Side-chain replacements in a minibinder against pyridoxamine 5'-phosphate oxidase

The target is pyridoxamine 5'-phosphate oxidase from Amycolatopsis.

Target sequence: MTARLPTAERMTGEGTVLDWAAVRDGLTQAKSFWLATVRPDGLPHLRPLLCAWLDDALHVCSNPSARKAKNVDGGSAAAIGTSCPRFDVVVEGPAERVTDVAALRRIADAFRDKYGWPVVERDGALDAEYAAPTAGAPPFAAYTVTPVTAFVFPTTEGPAPTRWRFG

Starting binder sequence: GRDRESDRERRRRRRRDRAFKLLMGLQGIVHRLVKKMRAAGVSERDIKRVLRKIKAALEKLFAEFPEVVRALNQYFAQLL

A model of the two together, with the target as the first chain:
């Protein structure tokens, strides 16, 4: 299924609405992200990590023993945020572990292309000689956060804060 | 869509991206160096002393890009 454009609604103010393409470019270009998940006891968990935008979703890697990975494997909702030069953005949606080999290969390619991290698919997971920052020790599980809602908070004059809905 | 970056912003972003990739490759070199030092029987204390020197040099090298320095510090925090 090819990408569908999300729909925008101003949250406040009278400014313009950034094009989704500009928001997507920010997501593809940003280097460091924050992943929010919920612990089994309901408390929040927030950690920095690397993230790649691919196939209209956000992808992250983690050793499966890390708290963030256990939270997602246990069914936690997810949010991913980052700061871009002209806006901050938060993407919310379900997170799922990726086990499809073709998807894992595309995700590995995206991380290699974006970060120069020599990660590959191996045995239904991701592997590398050395860890990326905050990913933990190999092997790595890959997780996809499929956007349901995004919030864009411009940091320059002109555009307005905007909520984006994905379906 | 429309390009919303100025040319100056785009050139700086490209330099940052190359710097990040260089850092990632240097992390591979550091990883392999640590393995060699351990195989040669170098103490963990002495390994950490070498790593602190490397970290300091890389901080200077990447000083223009706070995002790259942040990633560098996160990597070395796992080793030190």
């Amino acid at each position: 299924m090819t990408a569908r454009l999300p729909t925008a609604e101003r949250m406040t103010g009278e400014g313009t609405v950034l094009d989704w393409a500009a928001v997507r470019d920010g997501l593809t270009q940003a280097k460091s992200f924050w992943l929010a998940t919920v612990r089994p006891d309901g408390l929040p968990h927030l950690r920095p990590l690397l993230c790649a935008w691919l196939d209209d979703a956000l992808h992250v890697c983690s050793n499966p023993s890390a708290r963030k990975a256990k939270n997602v494997d246990g069914g936690s909702a997810a949010a991913i945020g980052t700061s871009c030069p002209r806006f901050d953005v938060v993407v919310e949606g379900p997170a799922e572990r990726v086990t499809d080999v073709a998807a894992l290969r595309r995700i590995a390619d995206a991380f290699r292309d974006k970060y120069g991290w020599p990660v590959v698919e191996r045995d239904g997971a991701l592997d590398a000689e050395y860890a990326a920052p905050t990913a933990g020790a190999p092997p790595f599980a890959a997780y996809t956060v499929t956007p349901v809602t995004a919030f864009v908070f411009p940091t320059t004059e002109g555009p307005a804060p905007t909520r984006w809905r994905f379906g | 869509g429309r390009d919303r970056e100025s040319d100056r912003e785009r050139r700086r972003r490209r330099r940052r991206d190359r710097a990040f990739k260089l850092l990632m490759g240097l992390q591979g070199i550091v990883h392999r160096l640590v393995k060699k030092m351990r195989a040669a029987g170098v103490s963990e204390r002495d390994i950490k002393r070498v790593l602190r020197k490397i970290k300091a040099a890389l901080e200077k090298l990447f000083a223009e890009f706070p995002e790259v320095v942040r990633a560098l510090n996160q990597y070395f925090a796992q080793l030190l």

All structures and binding outcomes here are predictions from modeled complexes of target and binder, and none is measured.

Step 1. S6D/G28A/A57V is predicted to render the binder far less potent at binding the target, so the starting design remains the running best. Binder G28, in helix 1, grazes target Y130, while S6 and A57 make no steady contact. The variant cannot be placed reliably on the target. An added methyl group at position 28 may crowd the tyrosine, but the three replacements are not tested separately.

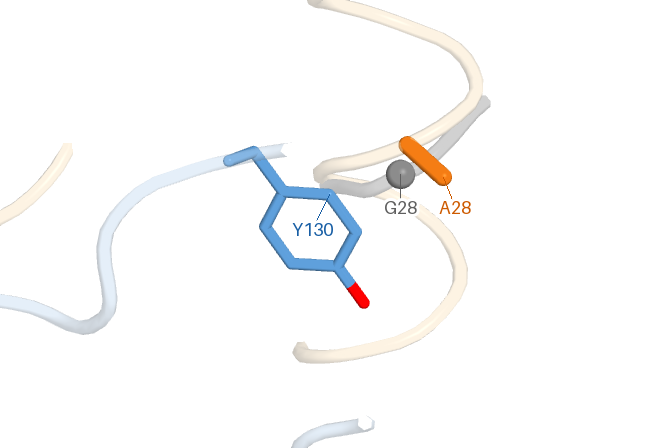
G28A beside target Y130, with the old residue in gray, the new one in orange and the target in blue. Only one of the repeated predictions is pictured each time, with dashes for its possible hydrogen bonds; only those that persist from model to model count as bonds in the text.

Step 2. Predicted binding deteriorates after E5Y/R13T/A71F, and the replacements are dropped. Binder R13 hydrogen-bonds to target Q29 and rests against it, whereas the shorter T13 hardly reaches it. Y5 loses a faint contact with the same glutamine, and binder R32 no longer packs against target E129. These losses apparently outweigh the gains, which include F71 of helix 3 lying against target S32, L49, L50 and P133.

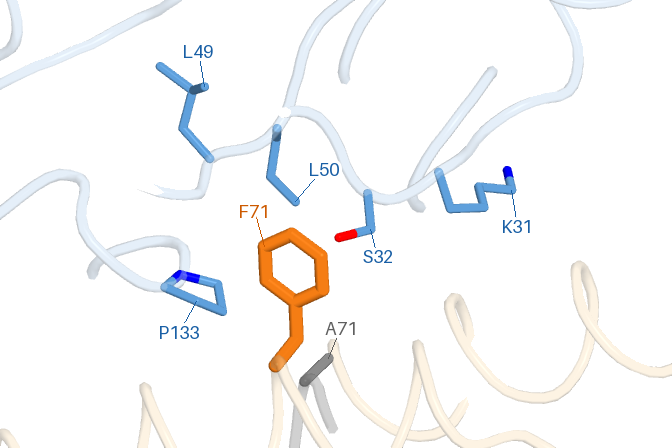
A71F with target K31, S32, L49, L50 and P133.

Step 3. The binder with R2L is expected to bind about as avidly as the running best, which stays unchanged. Neither arginine nor leucine at this loop position makes lasting contact with the target, which probably explains why removing the charge matters little.

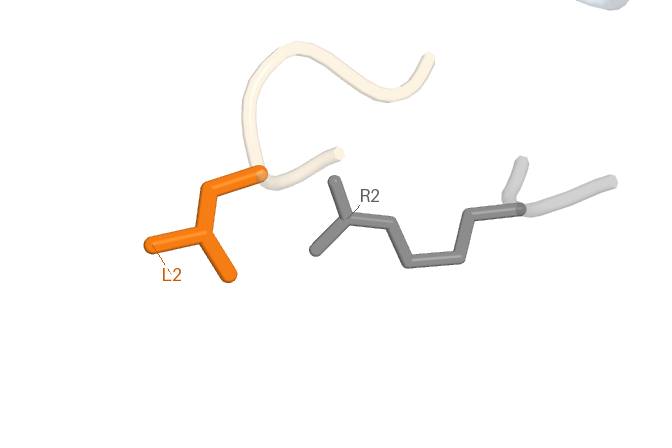
R2L, with the old binder laid onto the new pose and no target residue near enough to draw.

Step 4. R16M/F20S/Q27E renders the binder far less potent in the prediction and is discarded. In the running best, R16 hydrogen-bonds to the backbone of target Q29, F20 lies against target K31 and Y115, and Q27 against target Y130. The variant has no dependable bound model. Methionine cannot donate that hydrogen bond, serine cannot cover the surface of a ring, and glutamate brings a charge beside an aromatic face, so any of them could contribute.

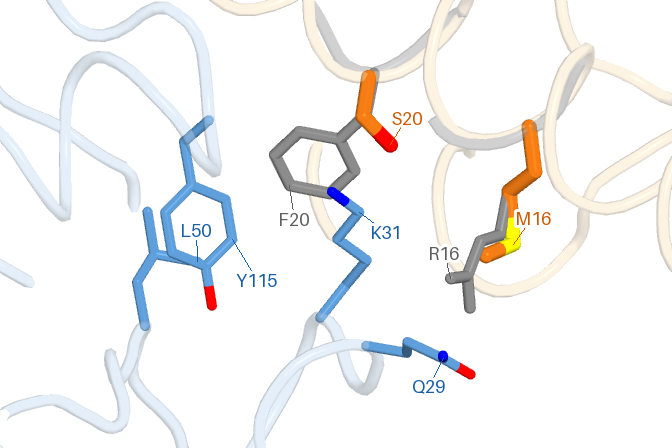
F20S and R16M, laid onto the earlier pose, with target Q29, K31, L50 and Y115.

Step 5. Modeled binding deteriorates sharply after R4H/K21A/R32L, and the running best stands. The replacements remove the K21 side chain, which hydrogen-bonds to the backbone of target D113 and leans on target Y115, and the R32 side chain, which forms a salt bridge with target E129. Binder R4 only brushes target R86. The two lost polar links are the likelier causes, though the variant's position is too uncertain to inspect.

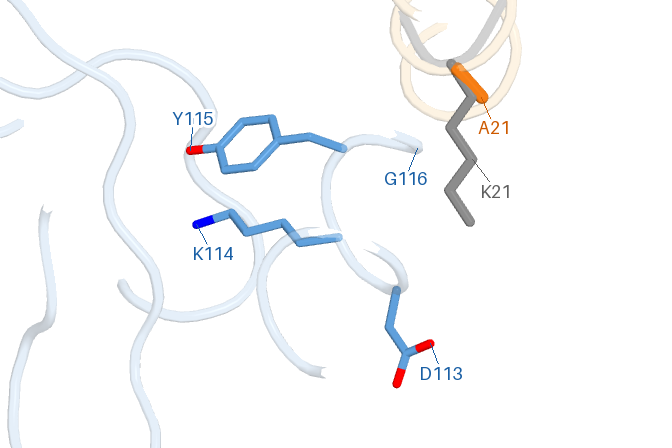
K21A, laid onto the earlier pose, with target D113, K114, Y115 and G116.

Step 6. With R4K, the binder is predicted to bind about as avidly as the running best, and the replacement is not kept. Both side chains are positive and both merely skim target R86, so the interface changes little.

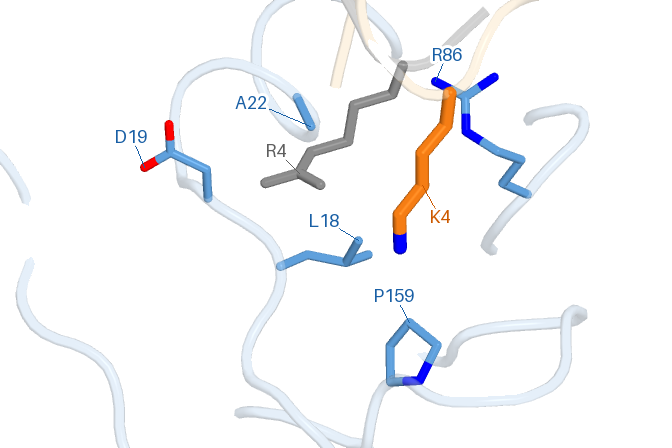
R4K with target L18, D19, A22, R86 and P159.

Step 7. R32M is computed to render the binder far less potent and is set aside. Binder R32 both packs against target E129 and pairs with its charge. Methionine offers a long side chain but no charge, and no reliable complex emerges. Because this replacement is made alone, it suggests that the salt bridge is an anchor whose loss could also account for step 5.

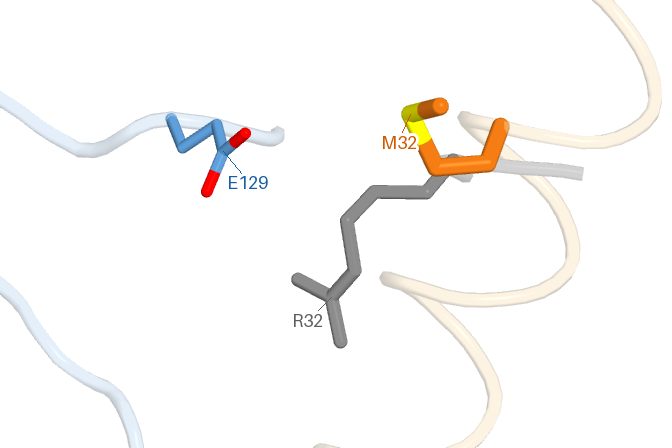
R32M beside target E129.

Step 8. Predicted binding improves after F20W/Q78E, and this variant becomes the running best. Binder W20 keeps the contacts with target K31 and Y115, and its larger ring also reaches target S32 and L50. Position 78 stays at the fringe, near target T134. Elsewhere, binder Q27 gains contact with target P133, while binder E67 and R70 engage target S32. The broader packing may explain the gain, but neither replacement can be credited alone.

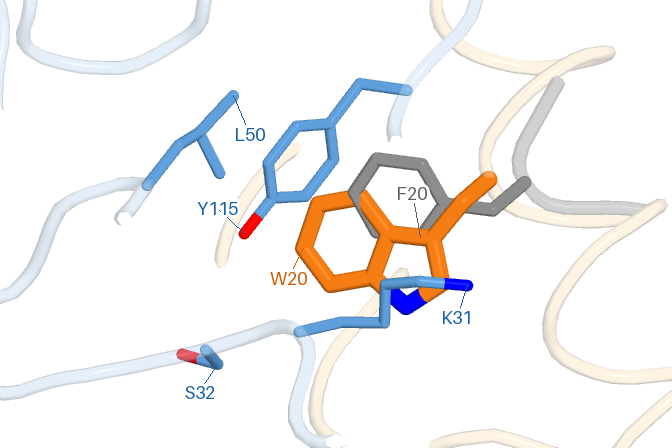
F20W with target K31, S32, L50 and Y115.

Step 9. The binder with D17I/E67D/R70K is expected to bind far less avidly than the running best and is not retained. Beforehand, binder D17 forms a salt bridge with target K31, E67 touches target S32, and R70 hydrogen-bonds to that serine and rests on target P48. Afterward, no binding arrangement is well defined. Isoleucine cannot pair with a charge, and the other two replacements keep their charges but may lack the reach.

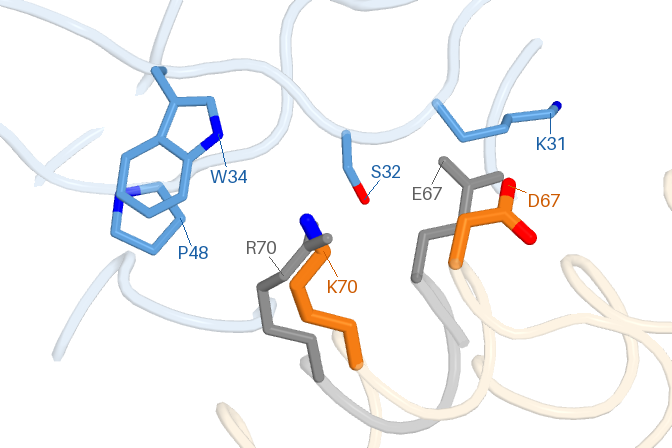
R70K and E67D with target K31, S32, W34 and P48.

Step 10. R16V/R32K is predicted to render the binder far less potent, leaving the running best in place. Binder V16 loses the hydrogen bond to the backbone of target Q29, and K32 makes only glancing contact with target E129 in place of the salt bridge. Binder W20, K21 and E67 also lose some packing. Positive charge alone seems insufficient at position 32, where arginine offers more length and a broader bonding group, although R16V may share responsibility.

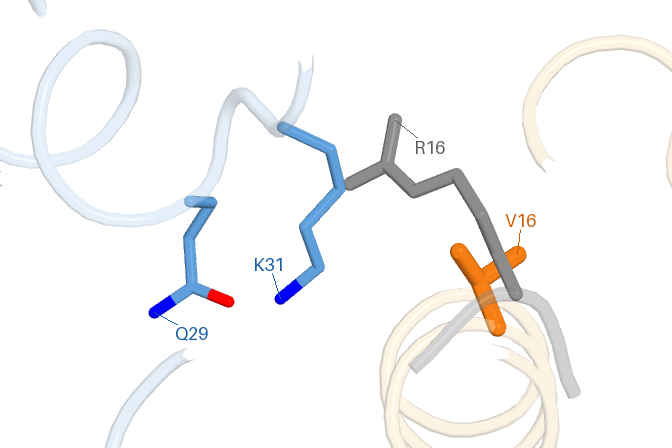
R16V with target Q29 and K31.

Step 11. Computed binding deteriorates greatly after Q27K/A71L/Q74K, and none of the three is kept. The original residues all meet one target loop: binder Q27 lies on target Y130 and P133, A71 on target P133, and Q74 on target T134. Two new charges and a bulkier side chain may suit this uncharged stretch poorly, but there is no trustworthy model of the variant complex to confirm it.

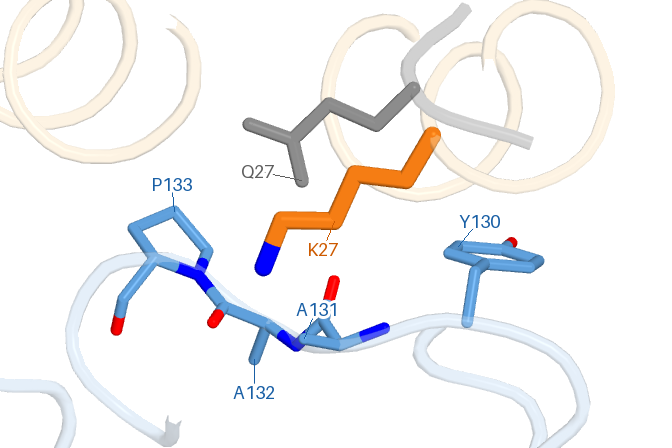
Q27K, laid onto the earlier pose, with target Y130, A131, A132 and P133.

Step 12. With R16Q/M24Y, the binder is expected to bind far less avidly than the running best, which is retained. Binder M24 nestles among target Y115, G116, W117, Y130 and A132, and its backbone hydrogen-bonds to that Y130. The variant finds no convincing placement. A rigid tyrosine may not fit where flexible methionine does, and the shorter Q16 may also miss the backbone of target Q29.

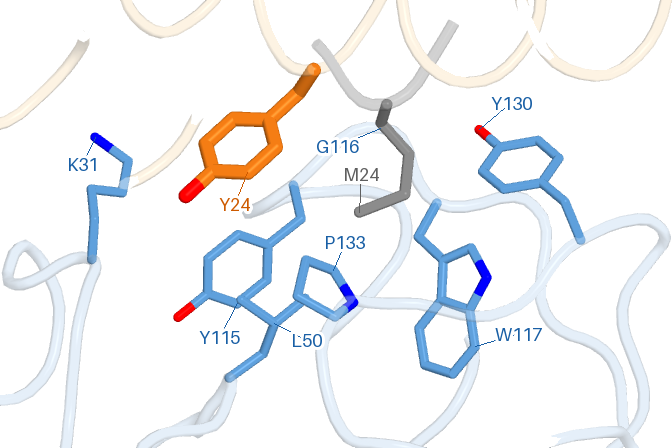
M24Y with target residues including Y115, G116, W117 and Y130.

Step 13. R16K/D17N/R32I renders the modeled binder far less potent and is dropped. Binder K16 and I32 have no steady contacts, so their predecessors' links to target Q29 and E129 are gone. Binder N17 still reaches target K31, but a hydrogen bond replaces the salt bridge, and binder W20 loses target S32. Weakening several polar links along helix 1 at once plausibly explains the large decline.

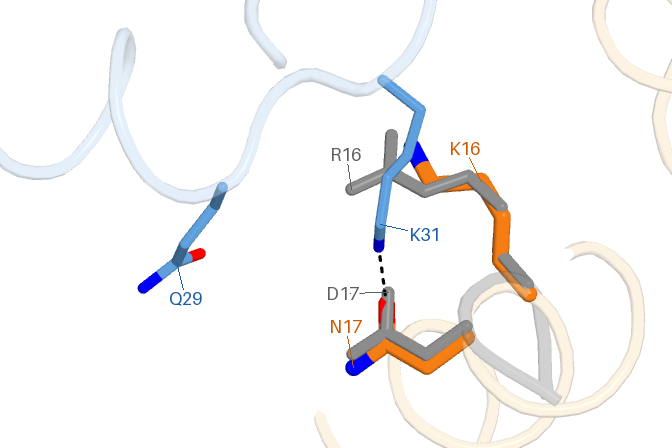
D17N and R16K with target Q29 and K31.

Step 14. Predicted binding deteriorates after D17G/G25P/Q27S, so the running best is unchanged. Binder G17 gives up the salt bridge to target K31, and S27 keeps target Y130 but loses target P133. Binder P25, like the glycine before it, only grazes that tyrosine. Binder Y75 gains packing against target P133, while K21 loses target Y115. Glycine and proline both tend to destabilize helices, which may add to the cost of the lost contacts.

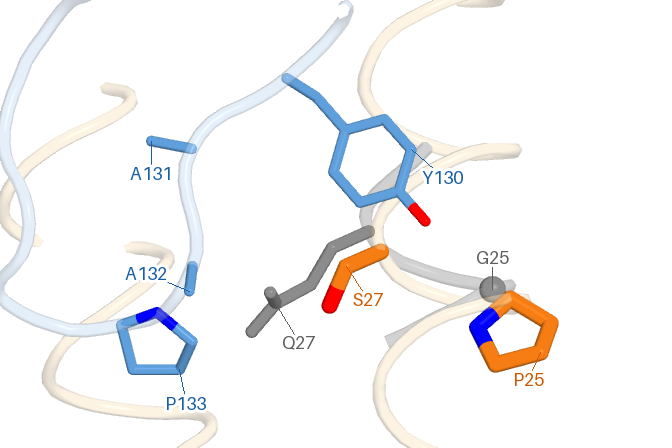
Q27S and G25P with target Y130, A131, A132 and P133.

Step 15. The binder with Q27F is expected to bind more avidly than the running best and takes its place. F27 meets the same target residues as the glutamine, Y130 and P133, but a phenyl ring probably complements the tyrosine and proline rings better than a polar amide does. The gain belongs to this single replacement, and it comes even though binder W20 and R70 lose their contacts with target S32, and R70 also leaves target P48.

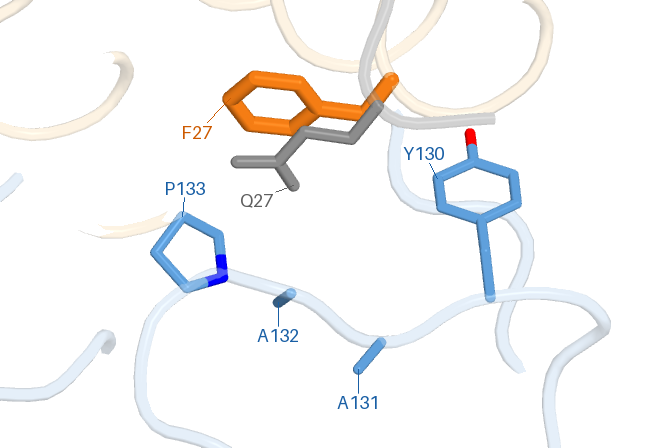
Q27F with target Y130, A131, A132 and P133.

Step 16. E9D/W20F/Y75W is predicted to render the binder more potent, and all three replacements are carried forward. Binder Y75 only brushes target A131 and P133, whereas W75 hydrogen-bonds to the alanine's backbone and packs against the proline. The restored F20 keeps target K31 and Y115 but gives up L50. Binder D9 loses a faint contact with target R86, and binder K21 gains target G116. The indole at position 75, which is both a donor and a flat surface, is a plausible source of the gain, though it is not tested alone.

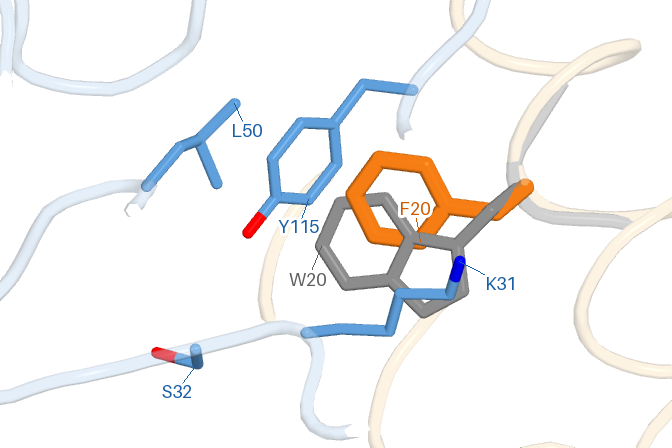
W20F with target K31, S32, L50 and Y115.

The best design overall comes from step 16. It differs from the start by E9D/Q27F/Y75W/Q78E and is predicted to bind far better, with a confidently modeled interface.

Final binder sequence: GRDRESDRDRRRRRRRDRAFKLLMGLFGIVHRLVKKMRAAGVSERDIKRVLRKIKAALEKLFAEFPEVVRALNQWFAELL

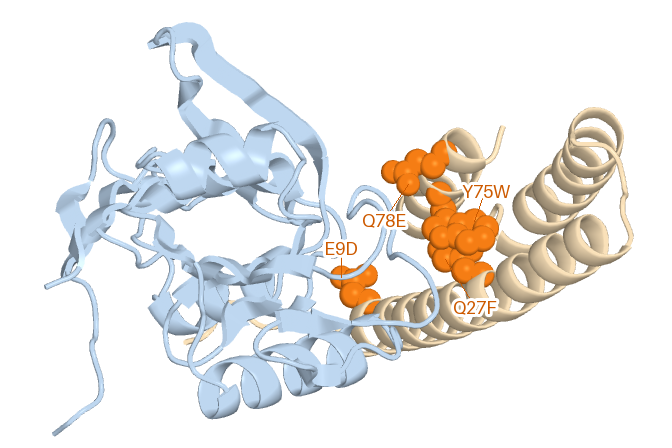
The whole final complex, with the target in pale blue, the binder in pale orange and the side chains that differ from the start as orange spheres.

Against this target, the predictions favor a helix 1 with a nonpolar center flanked by polar anchors. At the center, binder position 20 suits an aromatic ring, either phenylalanine or tryptophan, against target K31 and Y115. Methionine at position 24 fits among target Y115, G116 and W117, and phenylalanine at position 27 covers target Y130 and P133. At one end, binder R32 pairs with target E129 and is the best-supported anchor, while binder H31 bonds to the same residue's backbone. Toward the other end, the favored designs keep binder R13 and R16 at target Q29, binder D17 at target K31, and binder K21 at the backbone of target D113. On helix 3, they place Q74 against target T134, and the best adds W75 against target A131 and P133.

The predictions disfavor replacing binder R32, and even lysine fails to keep its salt bridge. With less certainty, because these replacements come in groups, they also disfavor shortening or neutralizing the other anchors, a small residue at position 20, tyrosine at 24, a charged or small residue at 27, added bulk at 28, and new glycine or proline within helix 1. Binder loop positions 2 and 4 appear indifferent to the replacements tried.